The target is a Mur ligase C-terminal domain-containing protein from Methanomicrobia: MSTEFCKNSLEAAFCAVLSLGIPPEEINTTISAVGGRMKLEELKGRFLIDNSNSGTKLKFIGEITEMAREIPEKMILIVGEESEYVCEGVSMEGLQKVVEQRASDFVEILIVGEGFKQKIKGKNVFFSDRLDTALEKAVNDSKDGFVIVSNVKTWR

The starting design was a 64-residue minibinder: MSKRERKFKRIKYKLMILDADYFKEEILQEMASRGFSKEEQEKVASAFDSYIERLEKEMEKELQ

Predicted starting complex, target first:
Amino acid sequence: MSTEFCKNSLEAAFCAVLSLGIPPEEINTTISAVGGRMKLEELKGRFLIDNSNSGTKLKFIGEITEMAREIPEKMILIVGEESEYVCEGVSMEGLQKVVEQRASDFVEILIVGEGFKQKIKGKNVFFSDRLDTALEKAVNDSKDGFVIVSNVKTWR
Amino acid sequence: MSKRERKFKRIKYKLMILDADYFKEEILQEMASRGFSKEEQEKVASAFDSYIERLEKEMEKELQ
Repeated sequence: MSTEFCKNSLEAAFCAVLSLGIPPEEINTTISAVGGRMKLEELKGRFLIDNSNSGTKLKFIGEITEMAREIPEKMILIVGEESEYVCEGVSMEGLQKVVEQRASDFVEILIVGEGFKQKIKGKNVFFSDRLDTALEKAVNDSKDGFVIVSNVKTWR
Repeated sequence: MSKRERKFKRIKYKLMILDADYFKEEILQEMASRGFSKEEQEKVASAFDSYIERLEKEMEKELQ
């Protein structure tokens, strides 16, 4: 149902755009990069808001956080990138701003990416090389009912 | 349904709506870069808005 529902959303948009002459392969590439990626899952009793994908951006964190406030539980943020992109993946300045702006919203902020370790500062900030390692730490540092917000730029 | 299940469903629908809204933005930017008219862009935007409205109504029904 939910997978079919997401496909129906993309199909409607896809059909509208095709009627205007945009080639399907160009639309498919854009859709694969962005659409149908935000998910809500349960991870060992925690609510996982999974927005870790190739199309994720730091700007989404604020809106996801506002939405997650309806859950009266403590939250952990996982943010960063898993690729070895040069500076154009996730900006160092943008990431530092997220840490500064969101420190009070989260019990801890887990940053994925080796290049960030010595340059990003914060009391409740921790670092991991990979998303899966960060997810394991978030589970270990939390309890049943916590919200984990995952917003890591990945290959796929 | 329980409080937990209600919160889970509400967040699920809000994430679907947010994702659709971001996708709408990406498609409209692509259309603009290709020189599609404002009328054509508004037609596509309207299709996305109709879909989002259906999701909102579905969420309301599911949460009653």

The binder had two helices joined by a loop. Helix 1 lay along a hydrophobic stretch of the target made up of M38, L40, F47, I49, M67 and I71, with the target's acidic E63 and E70 alongside. All structures and outcomes here were computed by a prediction model, so real binding may differ. Each mutant was made from, and compared with, the best design so far, called the parent. Replacements always refer to the binder.

## Mutant 1: K14M/Y22D/E58L

In helix 1, K14 formed a salt bridge with target E70 and touched M67, while Y22 lay against target M38 and F60 and hydrogen-bonded to E63. E58, in helix 2, had no lasting contact. The prediction for these three replacements was roughly flat binding, so the parent stayed.

M14 lost the bridge, while D22 kept target F60 and paired with R37, K57 and K59. The gains and losses may have cancelled.

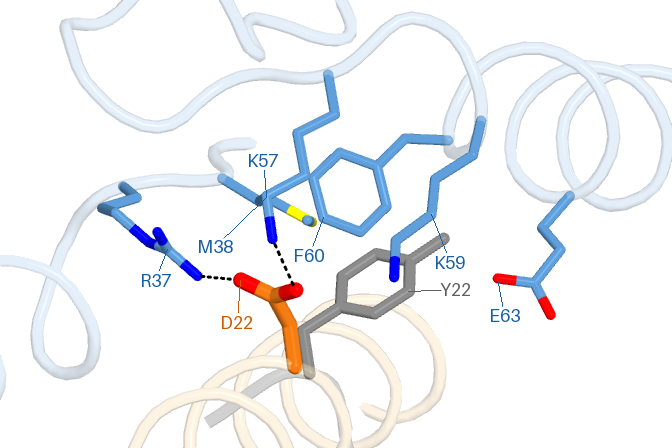
Y22D near target R37, K57, K59 and F60, with the old side chain gray, the new one orange and target residues blue. Here and below, any dashes link polar atoms that lie close in one sampled model; the description keeps to bonds found in a majority of the models.

## Mutant 2: Y22L/Y51H

Y22, on target M38, F60 and E63, was replaced along with Y51, a helix 2 residue without a regular partner. Predicted affinity turned out higher, and this became the parent.

L22 kept only target F60, and H51 grazed target N28. Binder L15 gained target K39, and binder L18 gained target I64. A smaller residue at 22 may have let the helix settle, though neither replacement was tested alone.

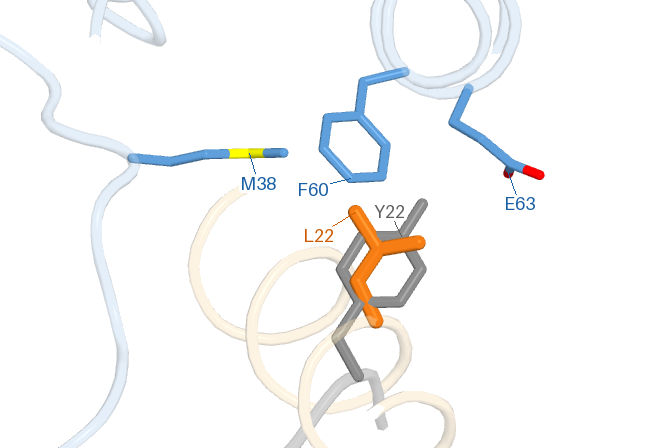
Y22L beside target M38, F60 and E63.

## Mutant 3: K12F/L18N/F23M/A47M

In helix 1, L18 rested on target M38, E63 and I64, and F23 on target I31, V34 and G35. K12 and helix 2's A47 only brushed target L40 and P24, respectively. Adding these replacements was expected to make binding far weaker, and they were dropped.

The binder could no longer be placed reliably. Losing the leucine and the aromatic ring from hydrophobic contacts was a plausible cause.

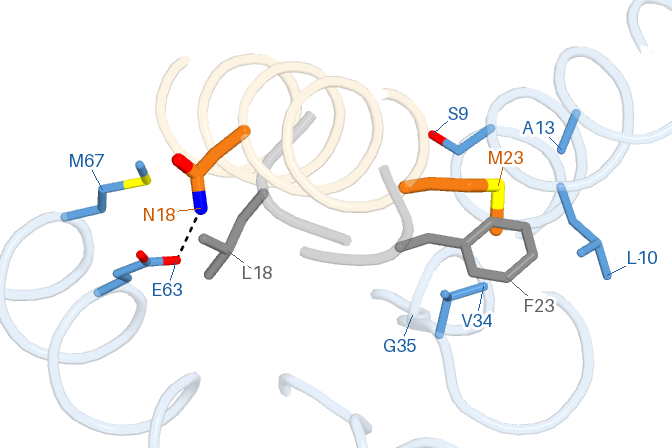
F23M and L18N with target V34, G35, E63 and M67.

## Mutant 4: I11S/D19Y/F23H/F36M

I11 sat against target L40, F47 and I71, D19 against target G36 and M38, and F23 against the target's I31 patch. Loop residue F36 touched target L18. This set was best thought of as a large downgrade to predicted binding, and the parent stood.

No trustworthy pose emerged. Polar residues at 11 and 23 probably suited their greasy surroundings poorly, but the four effects could not be separated.

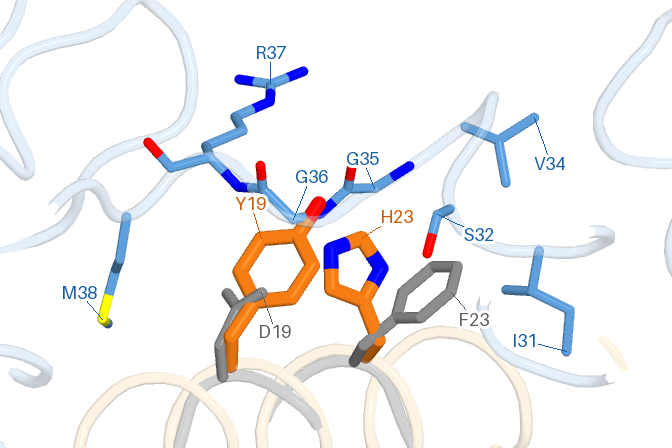
D19Y and F23H, laid onto the parent's pose, near target I31, V34, G36 and M38.

## Mutant 5: I11M/K12R

I11 contacted target L40, F47 and I71, and its neighbour K12 just reached target L40. With this pair, modelled binding held about steady, and neither was kept.

M11 retained those contacts and added target I49, while R12 stayed marginal. Position 11 apparently tolerated another hydrophobic side chain, though the extra contact brought no clear benefit.

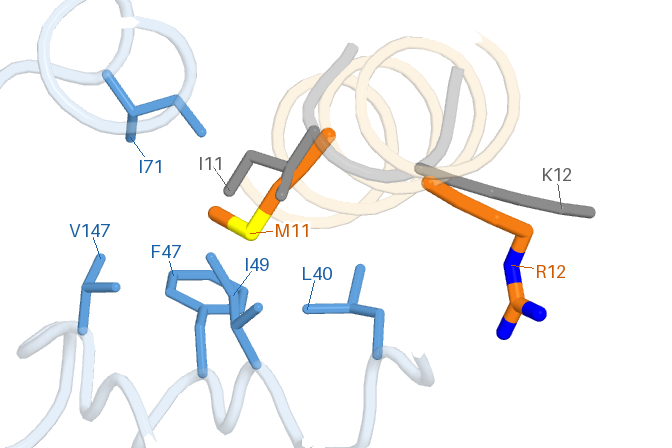
I11M and K12R by target L40, F47, I49 and I71.

## Mutant 6: L22M/R34Q

L22 leaned on target F60, and R34, at the end of helix 1, skimmed target F5. The computed call was that binding went down, so the parent remained.

M22 touched target M38 as well as F60, Q34 grazed target C15, and binder L15 lost target K39. The longer, more flexible methionine may have disturbed nearby packing, although Q34 could also have contributed.

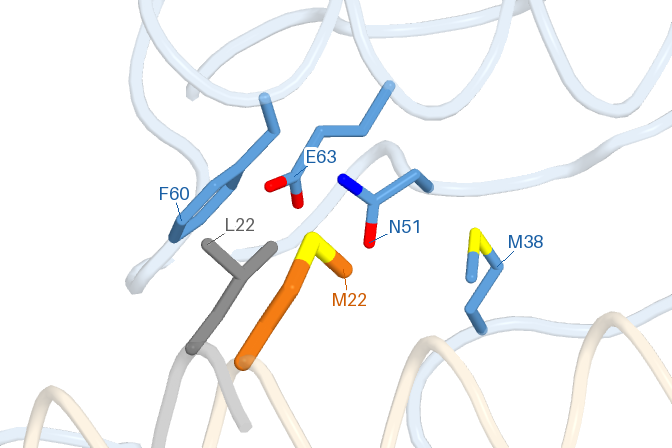
L22M among target M38, F60 and E63.

## Mutant 7: R34K

Here R34, with its faint contact to target F5, was changed alone. Predicted affinity came out essentially unchanged, and arginine stayed.

K34 lightly touched target E26, the binder shifted, and its L15 lost target M38 and K39. A conservative swap at the edge could reasonably be neutral, but the contacts did not explain why those losses cost so little.

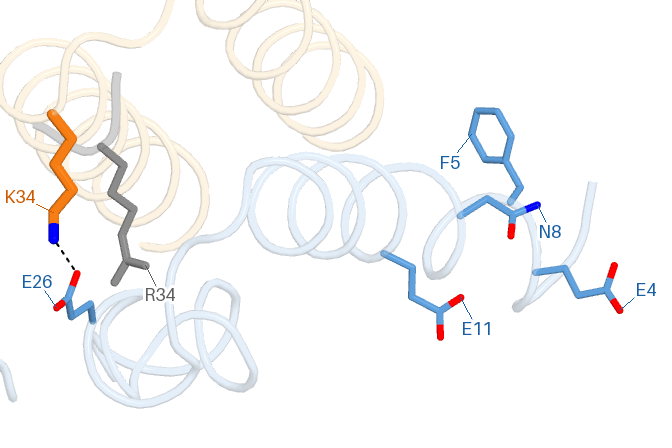
R34K with target F5 and E26.

## Mutant 8: K14E/D19G

K14 lay on target M67 and bridged to E70, while D19 met target G36 and M38. Putting both replacements into the binder was predicted to weaken binding, and they were discarded.

E14 kept target M67 but brought a negative charge near E70, and G19 hardly reached target V34 and M38. The pose moved, and binder L15 lost target K39. Charge repulsion, glycine's tendency to loosen helices, or both could have been responsible.

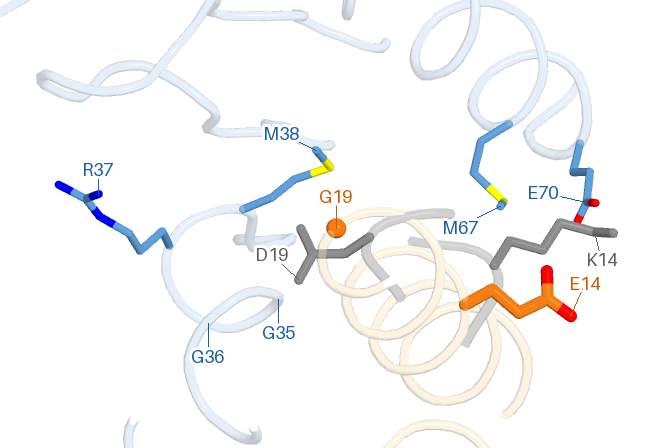
D19G and K14E near target G36, M38, M67 and E70.

## Mutant 9: L18R/D19L

Midway along helix 1, L18 contacted target M38, E63 and I64, and D19 contacted target G36 and M38. The pair amounted to a downgrade in modelled binding and was not carried forward.

The placement was too uncertain to read contacts from. Arginine may have been hard to bury where leucine had fitted, and leucine at 19 offered no polar group to the target's loop backbone.

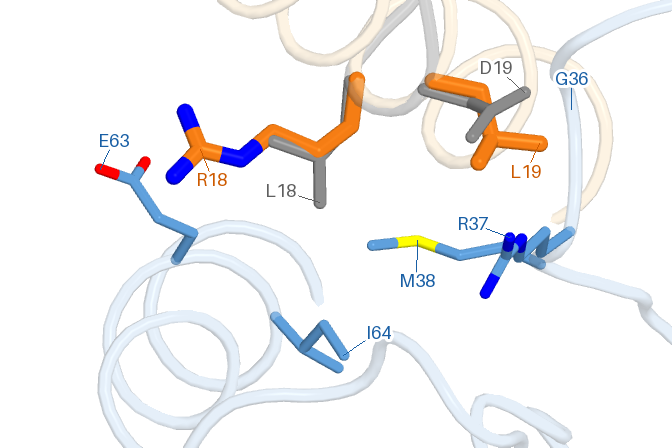
D19L and L18R, overlaid on the parent's pose, with target G36, M38, E63 and I64.

## Mutant 10: R4H/I11L

Early in helix 1, R4 formed salt bridges with target E42 and D144, bonded to the G45 backbone and touched F47. I11 sat on target L40, F47 and I71. With R4H/I11L, predicted binding improved, giving a new parent.

H4 hydrogen-bonded to target E42 and lay against G45 and F47. L11 added target I49 and M67, while binder R10 gained target I71 and binder L18 gained target M67. Leucine's shape may have filled this patch better, but H4 could share the credit.

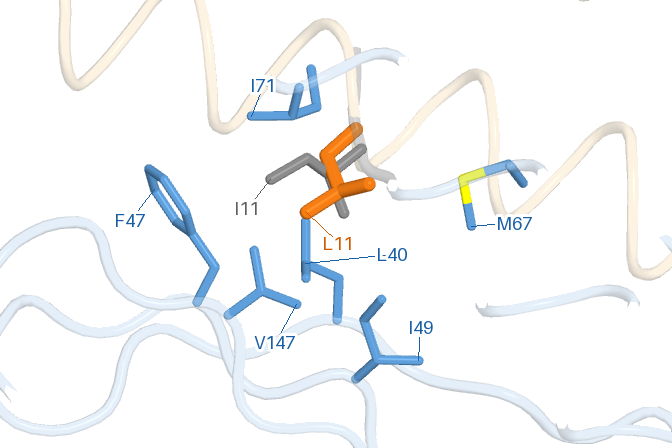
I11L amid target L40, F47, I49, M67 and I71.

## Mutant 11: F8V/K14H/D19W/F23A

Along helix 1, F8 covered target L40, E41, E42 and F47, and F23 covered target L10, A13, I31 and V34. K14 met target M67 and E70, and D19 met target G36 and M38. The prediction here was that binding fell sharply, and the parent was retained.

There was no dependable pose. Shrinking both phenylalanines probably removed important packing, and tryptophan may have crowded the target loop.

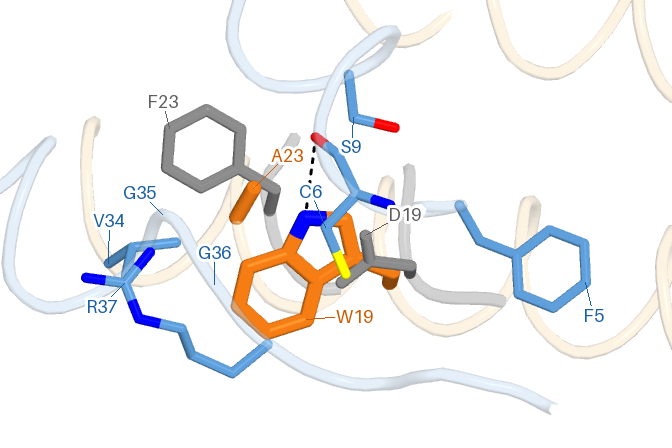
D19W and F23A with target S9, V34, G35 and G36.

## Mutant 12: D19Q

D19 rested against the target loop at G36 and M38, without a hydrogen bond in this parent. Computed affinity following D19Q turned out higher, and the replacement was kept.

Q19 touched target M38 and hydrogen-bonded to its backbone. The binder shifted, and its K7 gained target E73. This gain belonged to one replacement. Glutamine is longer than aspartate, uncharged, and able to donate as well as accept hydrogen bonds, which likely suited the exposed backbone.

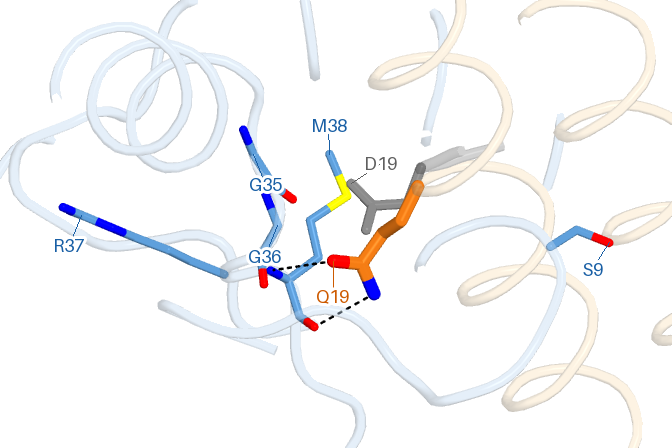
D19Q beside target G35, G36, R37 and M38.

## Mutant 13: I27F/E30I/M31L/F36H

Late in helix 1, I27 and M31 only brushed target V17 and L20, respectively, and E30 had no consistent partner. F36, in the loop, lay on target L20. Adding these four was expected to tighten binding, and the mutant became the parent.

F27 nestled among target F14, V17, I27, T30 and I31. I30 met target T30, L31 met target L20 and I22, and H36 added a bond to the target's L20 backbone. As the pose shifted, binder Q19 bonded to the target's G35 backbone, and binder F23 gained target F14 and G36. Filling an underused hydrophobic surface was the likely benefit, credited to the group as a whole.

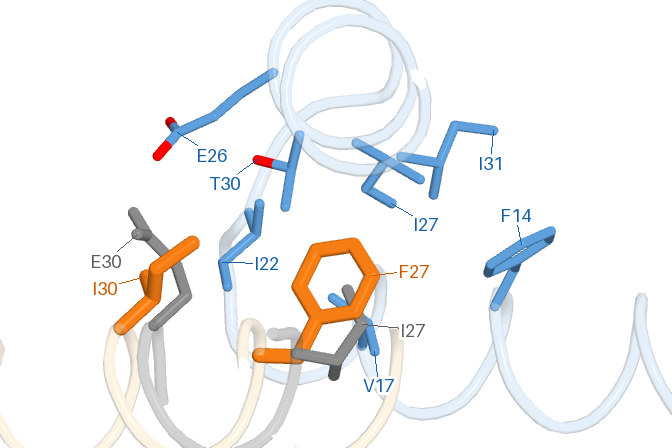
I27F and E30I against target F14, V17, I27, T30 and I31.

## Mutant 14: A47V/R54I

On helix 2, A47 touched target A13 and R54 touched target F5. The pair read as neutral for predicted binding and was left out.

V47 added target A12, but I54 only grazed target F5 and S9, and binder V44 lost target V17. The extra bulk seemed to trade one contact for another.

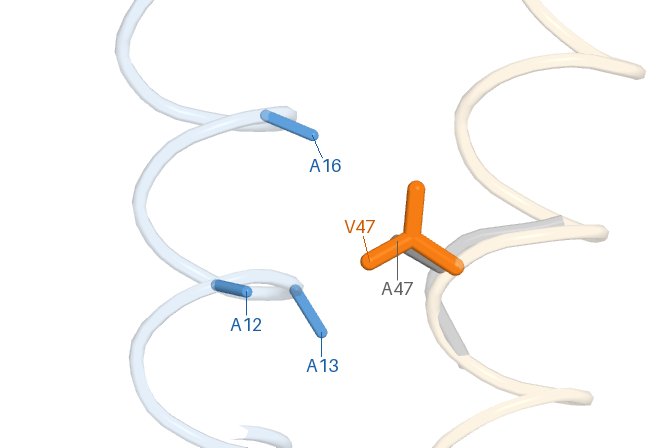
A47V facing target A12, A13 and A16.

## Mutant 15: K14G

K14 still lay across target M67 and paired with E70. With K14G, modelled binding held about level, and lysine stayed.

The salt bridge vanished and G14 scarcely reached target M67. Binder L11 gained target A68 but lost I49 and M67, and binder L18 also lost target M67. The bridge appeared dispensable, as mutant 1 had hinted, perhaps because water competes well for exposed charges.

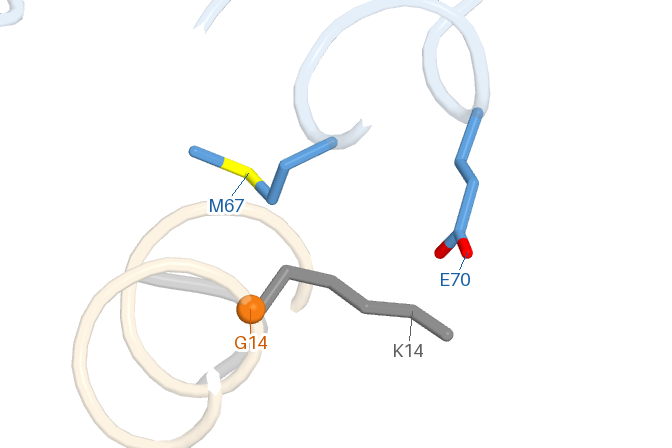
K14G next to target M67 and E70.

## Mutant 16: L28V/R54D/K57A

R54 rested on target F5, while L28 in helix 1 and K57 in helix 2 made no persistent target contact. The computed call was that binding went up, and all three were kept.

D54 hydrogen-bonded to target S9, and binder F27 gained target I22. V28 and A57 stayed off the interface. The new bond may have helped, though indirect effects from the other two remained possible.

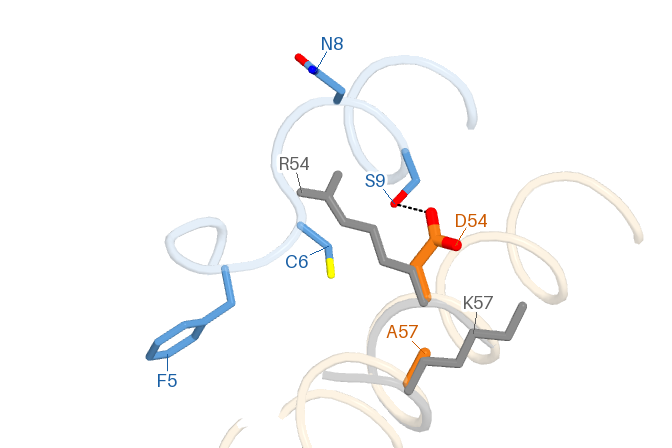
R54D and K57A near target F5, C6 and S9.

## Sequence and site preferences

Mutant 16 was the overall best, with far better predicted binding than the start and a confidently modelled interface. It carried R4H/I11L/D19Q/Y22L/I27F/L28V/E30I/M31L/F36H/Y51H/R54D/K57A.

Its sequence was: MSKHERKFKRLKYKLMILQADLFKEEFVQILASRGHSKEEQEKVASAFDSHIEDLEAEMEKELQ

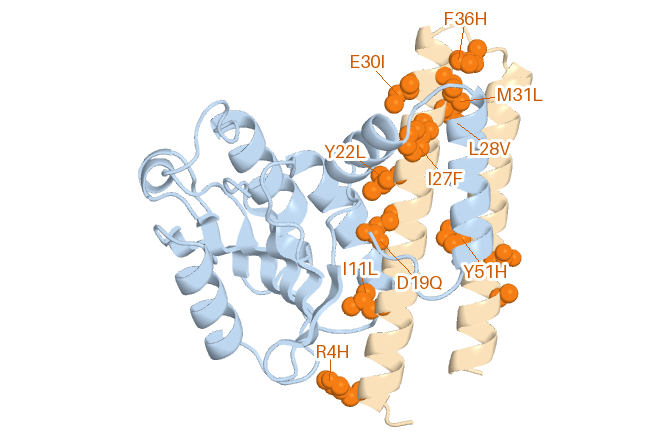
The whole final complex, with the target pale blue, the binder pale orange and side chains that differ from the start as orange spheres.

The predictions favored a long hydrophobic face on helix 1. Binder F8, L11, L15 and L18 covered the target surface around M38, L40, F47 and M67, and a leucine at 22 met target F60. Aromatic rings at 23 and 27, followed by aliphatic residues at 30 and 31, covered a second target patch around F14, V17, I22 and I31. From helix 2, V44, A47, F48 and H51 lay along the target helix bearing A13 and V17.

Around that core, the predictions favored well-placed hydrogen bonds. The clearest case was glutamine at 19, facing the target's G35 and M38 backbone. Histidines at 4 and 36 and aspartate at 54 also found partners, though each arrived with other replacements. The salt bridge from position 14 was optional.

The combinations to avoid, by these predictions, were those that removed the phenylalanines at 8 or 23, put polar or charged residues at 11 or 18, paired an acid at 14 with glycine at 19, or paired methionine at 22 with glutamine at 34. Every mutant with a bulky hydrophobic residue at 19 also fared worse. Because all of these came in groups, the warnings are less certain for any single position.